# Designing a minibinder against a DMP19 family protein

The binder covers a mostly helical surface of a DMP19 family protein from Herbaspirillum, where aromatic side chains and glycines lie among polar and charged groups. Every structure and binding outcome here comes from computation, not experiment.

Target: MSDVERQYWAVGCLSGEVYNGGFDQYFYNSSGATYSAAVDGLKAMGATTSLLLLQQAKQMIFGFADVPEETRARRSIQMSVESDALQQRLDELDKQFWKDPDNLAMRSEKFAISHGLVRAE

Starting binder, 65 residues: MLRGMSPEELYAYVRYVVNPPTPRSAERVDELLPPGSPEGRERQARYDAQIEALAAFLYRRRRRR

Computed backbone of the complex, before any changes:
């Protein structure tokens, strides 16, 4: 995949995982390995609020550490930091993302069309 | 192997193999936004649309040689 293809894919995986199970599910599943590309994609799409929500969720779970590429490593950290207080904070981020503040589907589609990833029809 | 998949088969692949649902979060999400509520239905619709878009992307990429 090219860089723009990886960014499109990463943002789509992020969106699907968060709509289905929140930011906790995103990092818990294999999609969590797309974090860096998702950040880049959200920046390129101008999805500023979605980017802020993703970065806040990352900070709450992983702190200043990089998000591990290996799913086992991410799950280990998520289980070690798990608490009702953390879950409540993640719930707040999920609810904001679910409202689609950036119109992310439209931005993602325009990004894909402008880079020739999909047809405009 | 995936080259022969229909759009419907690729949708299932993305939904259940690439982004598998997990019981870890499913019950919590339904409590926060019940599926019968307007907001819950909108969330589910956006989820379905996102999976469909990813499947379409894979379908387009794979039919090119």
């Amino acid at each position: 995949m090219s860089d723009v293809e990886r960014q499109y894919w990463a943002v789509g995986c992020l969106s699907g995982e968060v709509y289905n199970g929140g930011f906790d599910q995103y990092f818990y599943n294999s999609s969590g390995a797309t974090y860096s590309a998702a950040v880049d994609g959200l920046k390129a799409m101008g999805a500023t609020t979605s980017l802020l929500l993703l970065q806040q969720a990352k900070q709450m779970i992983f702190g200043f550490a990089d998000v591990p590429e290996e799913t086992r490593a991410r799950r280990s950290i998520q289980m070690s930091v798990e608490s009702d207080a953390l879950q409540q904070r993640l719930d707040e981020l999920d609810k904001q993302f679910w409202k689609d503040p950036d119109n992310l589907a439209m931005r993602s589609e325009k990004f894909a069309i402008s880079h020739g990833l999909v047809r405009a029809e | 192997m995936l080259r022969g998949m229909s759009p419907e088969e690729l949708y299932a692949y993305v939904r259940y193999v690439v982004n598998p649902p997990t019981p870890r979060s499913a019950e919590r999400v339904d409590e926060l936004l019940p599926p019968g509520s307007p907001e819950g239905r909108e969330r589910q619709a956006r989820y379905d649309a996102q999976i469909e878009a990813l499947a379409a992307f894979l379908y387009r990429r794979r039919r090119r040689r």

Changes always refer to the binder. Each candidate is built on and compared with the template, the best design so far.

## The first helix and the central loop

Do N to A at position 19, S to G at 25 and L to E at 33 weaken or strengthen the grip? Together they are predicted to strengthen it, and become the template. Loop residue 19 gives up its hydrogen bond to target S31, residue 25 loses its bond to target G21, and residue 33 stays against target W98. Smaller side chains may let the loop settle, but no change is isolated.

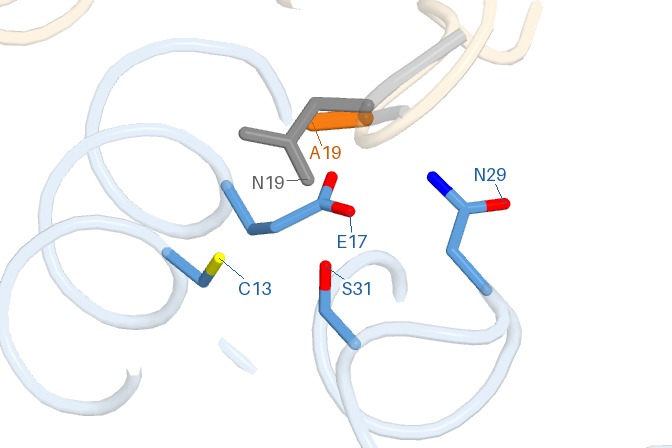
N to A at 19 near target E17 and S31, with the old side chain gray, the new orange and target residues blue. These views use one predicted model apiece and draw its polar contacts as dashes; a bond that most other predictions lack is treated as absent in the text.

What is the binding consequence of P to S at 23, V to A at 29 and R to H at 60? Predicted binding is enhanced, and all are kept. Binder S23 adds a hydrogen bond to target N29, while A29 leaves target G21 but still meets W98. Binder H60 removes a positive charge beside target R119, plausibly easing repulsion.

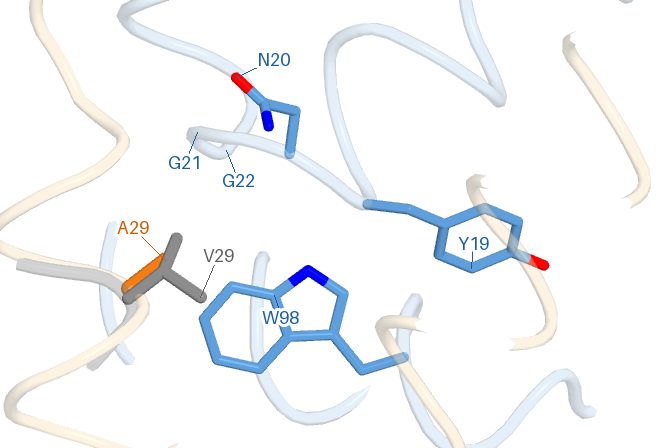
V to A at 29, with target G21 and W98.

How would you describe the impact of Y to R at 16? Positive, the prediction says, so it joins the template. Neither side chain in this first-helix position steadily touches the target, leaving the gain unexplained.

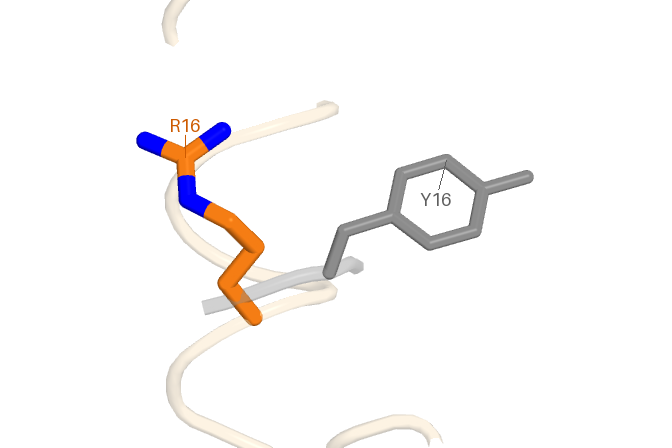
Y to R at 16, with no target residue close enough to draw.

What do V to A at 17, A to I at 19 and R to Y at 43 do to affinity? They lower predicted affinity, and the template stays. Binder A17 loses its faint contacts, and I19 takes over target C13, G16 and E17 from binder V18, suggesting a displaced loop. Binder Y43 lacks arginine's hydrogen bonds to the backbone of target Y19 and N20.

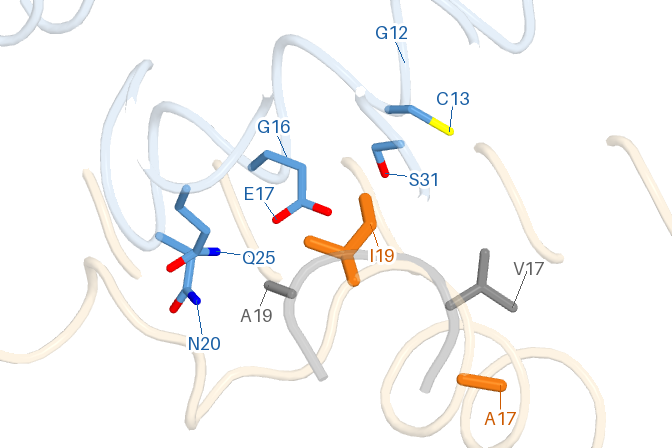
A to I at 19 and V to A at 17, with target C13, G16 and E17.

## Along the second and third helices

Does R to E at 28 loosen or tighten the hold? It loosens the modelled hold and is dropped. In the second helix, a salt bridge to target D91 becomes a meeting of negative charges, which a new hydrogen bond to target Q87 apparently cannot offset.

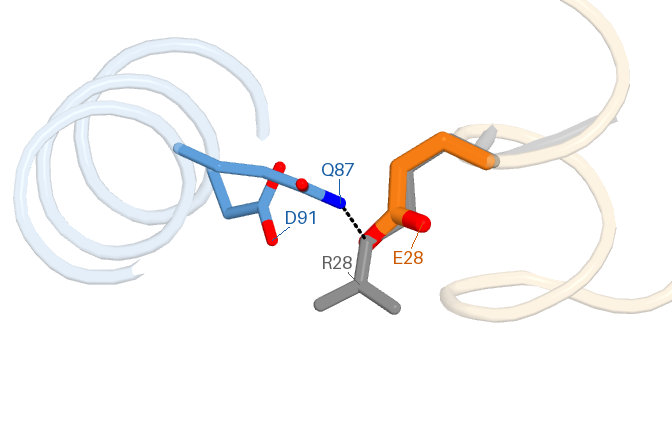
R to E at 28, with target Q87 and D91.

What follows for binding from A to T at 19, L to I at 32 and L to V at 54? Computed binding is greatly reduced, so none is kept. Binder T19 loses the backbone bond to target E17. Binder I32 and V54 retain their partners, but binder F57 leaves target W9. Branching near the backbone may disturb the fit, though the cause is uncertain.

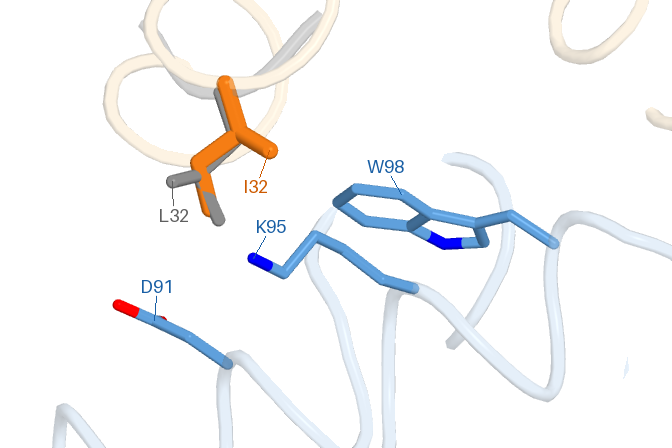
L to I at 32, with target D91, K95 and W98.

How do Y to V at 47, A to R at 56 and R to N at 62 affect binding? Negligibly, by prediction, and the template stands. In the third helix, V47 trades target G16 for Y19 while keeping N20, R56 only grazes the target, and position 62 stays clear. Binder S23 loses its bond to target N29, suggesting that bond is dispensable here.

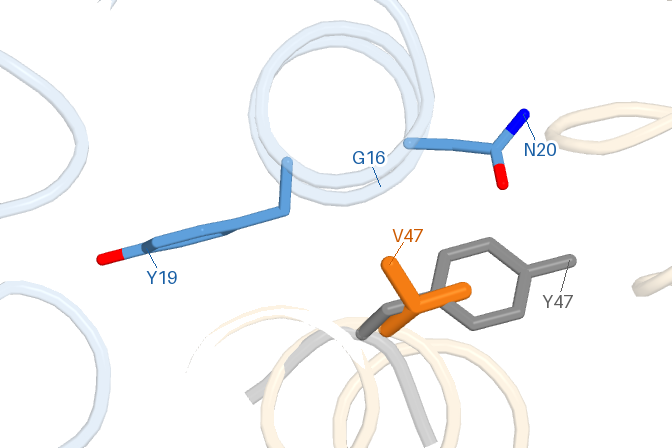
Y to V at 47, with target G16, Y19 and N20.

What does A to R at 56 do to affinity alone? Predicted affinity holds steady, and the change is left out. Neither residue makes lasting contact, so the added charge probably has no partner.

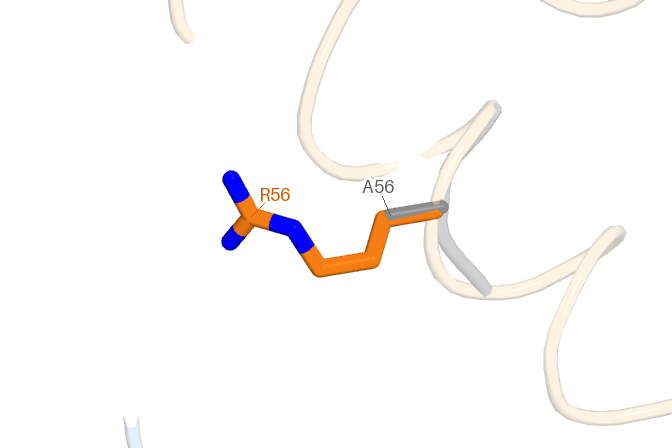
A to R at 56, with no target residue near enough to show.

Is the grip weaker or stronger with A to E at 26, Q to L at 50 and L to Y at 58? Much weaker in the prediction, so the template remains. Binder E26 and Y58 add contacts with target N20 and M1, respectively. Binder L50, however, cannot make glutamine's hydrogen bond to target S15, one possible cost.

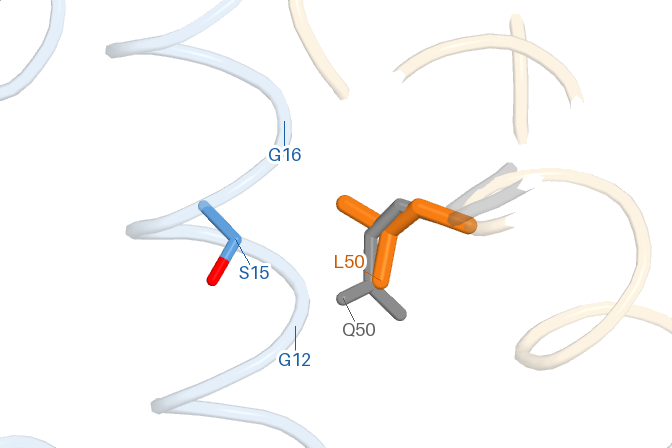
Q to L at 50, with target G12, S15 and G16.

## Around the target's W98

How does binding respond to R to Y at 28, L to Y at 32 and R to A at 64? Predicted binding falls sharply, and the candidate is discarded. Binder Y28 forfeits the salt bridge to target D91, while Y32 hydrogen-bonds to D91 but leaves W98. Near the binder's end, A64 loses arginine's bonds to the backbone of target G116 and L117. Any of these could contribute.

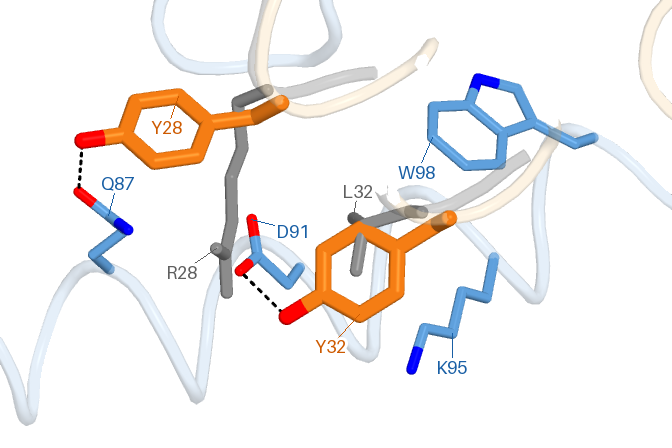
L to Y at 32 and R to Y at 28, with target Q87, D91, K95 and W98.

What is the impact of S to P at 23, A to L at 29 and E to D at 33? Strongly negative in the model, so none is adopted. Binder P23 loses target Q25 and N29, while D33 still meets W98. Binder L29 reaches target N20 and G21, and the loop's contacts shift, possibly from crowding.

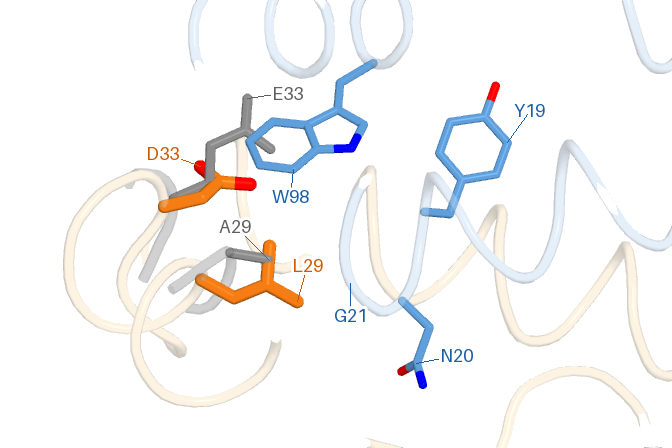
A to L at 29 and E to D at 33, with target N20, G21 and W98.

What does Q to R at 44 do to affinity? Nothing meaningful is predicted, and the template is retained. This third-helix position has no stable target partner with either residue.

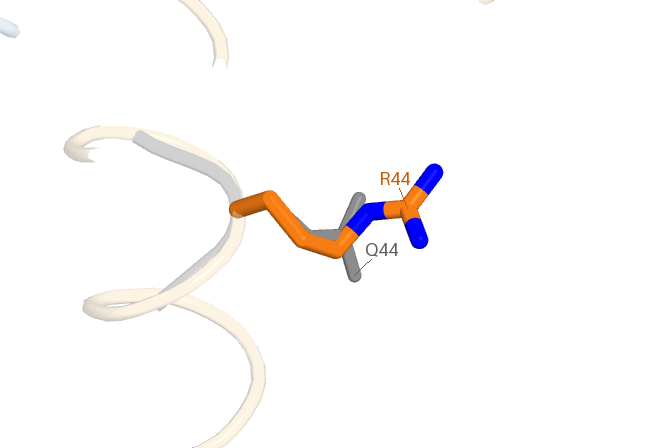
Q to R at 44, with no target residue within drawing range.

Do A to W at 29, L to D at 32 and R to F at 46 weaken or strengthen the grip? They are expected to weaken it greatly and are set aside. Binder W29 loses target W98, and D32 only brushes the ring that leucine covered. Binder F46 still touches target Y19 and D100 but cannot form the salt bridge. Lost nonpolar contact and charge pairing may both matter.

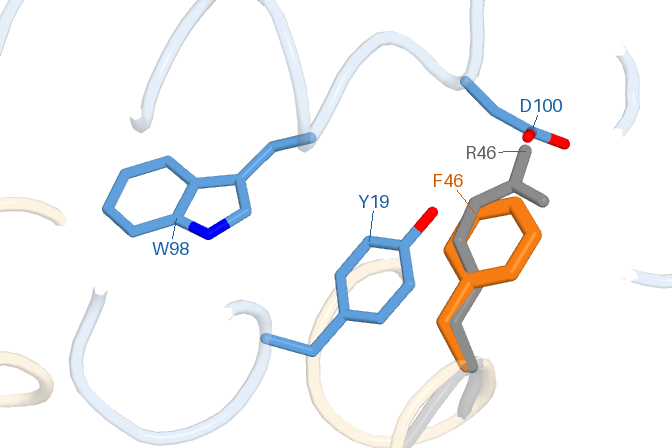
R to F at 46, with target Y19, W98 and D100.

## The loop and the far end of the third helix

What is the consequence of S to Y at 23, R to N at 24 and R to I at 64? Predicted binding is reduced, and the template stays. Binder Y23 trades target Q25 and N29 for R75, and I64 loses contact. Neutral binder N24 gives up salt bridges to target D24 and E82, a plausible penalty.

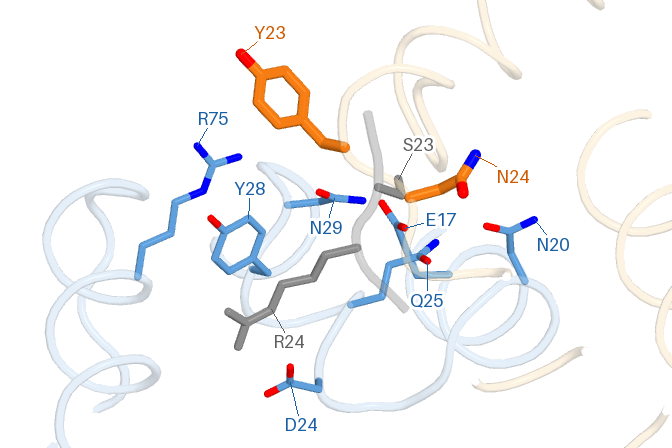
S to Y at 23 and R to N at 24, with target D24, Q25, N29 and R75.

How would you describe the effect of V to I at 17, E to A at 31 and Y to L at 59? Positive by computation, making this the template. Binder I17 rests against target W9, which valine only skimmed, and H60 gains a bond to the backbone of target G116. Positions 31 and 59 make no steady contact. Better coverage of W9 may help, but is not tested alone.

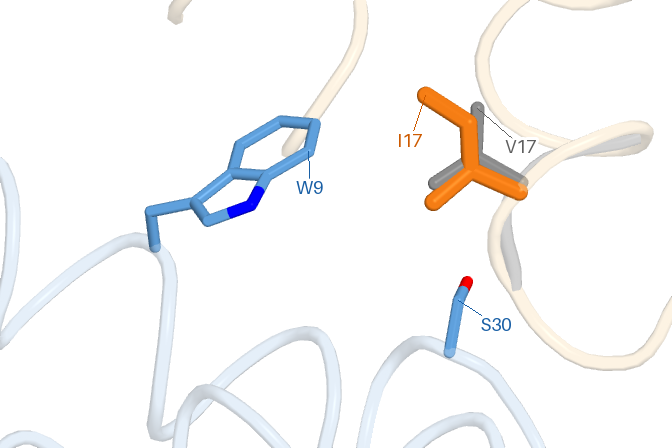
V to I at 17, with target W9 and S30.

What do G to S at 25, Q to E at 50 and H to R at 60 do to affinity? They lower predicted affinity steeply and are not kept. Binder S25 gains a hydrogen bond to target D24 but loses the backbone bond to Q25. Binder E50 loses the bond to target S15, and R60 exchanges the bond to target G116 for likely repulsion from R119.

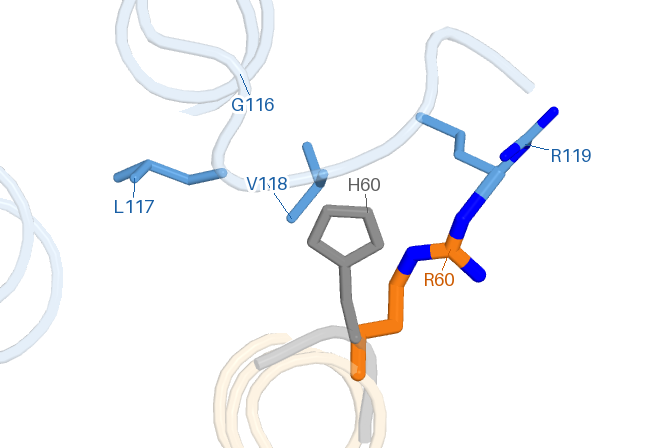
H to R at 60, with target G116, V118 and R119.

## What this target wants

The best design is the template completed by I17, A31 and L59. It is predicted to bind far better than the start, with a confidently modelled interface.

Final binder: MLRGMSPEELYAYVRRIVAPPTSRGAERADALEPPGSPEGRERQARYDAQIEALAAFLLHRRRRR

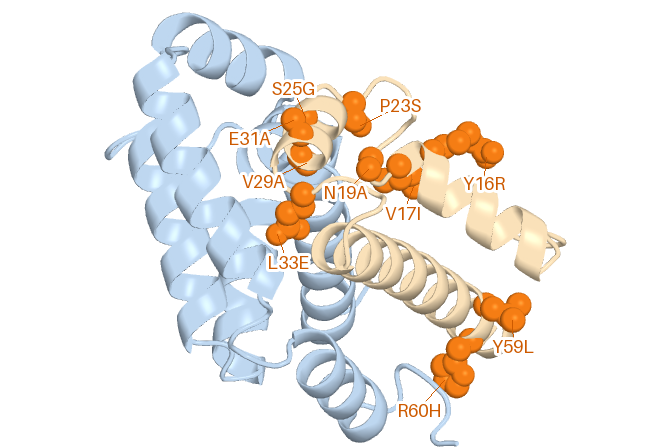
The final complex, with the target pale blue, the binder pale orange and side chains differing from the start as orange spheres.

The predictions favor nonpolar contact with the target's tryptophans: binder I17, L54, F57 and L58 against W9, and A29 and L32 against W98. They favor arginines facing target acids, with binder R24 at D24 and E82, R28 at D91, R46 at D100, and R61 and R64 at E5. Hydrogen-bonding side chains suit binder positions 43, 50 and 60, where arginine, glutamine and histidine reach target Y19, S15 and G116, respectively. Small residues are preferred at binder positions 19, 23, 25 and 29.

They argue against an acid at binder position 28, bulk at 19 or 29, replacing L32 or Q50, and arginine at 60. Only the first of these warnings rests on an isolated change; the others are inferred from combinations.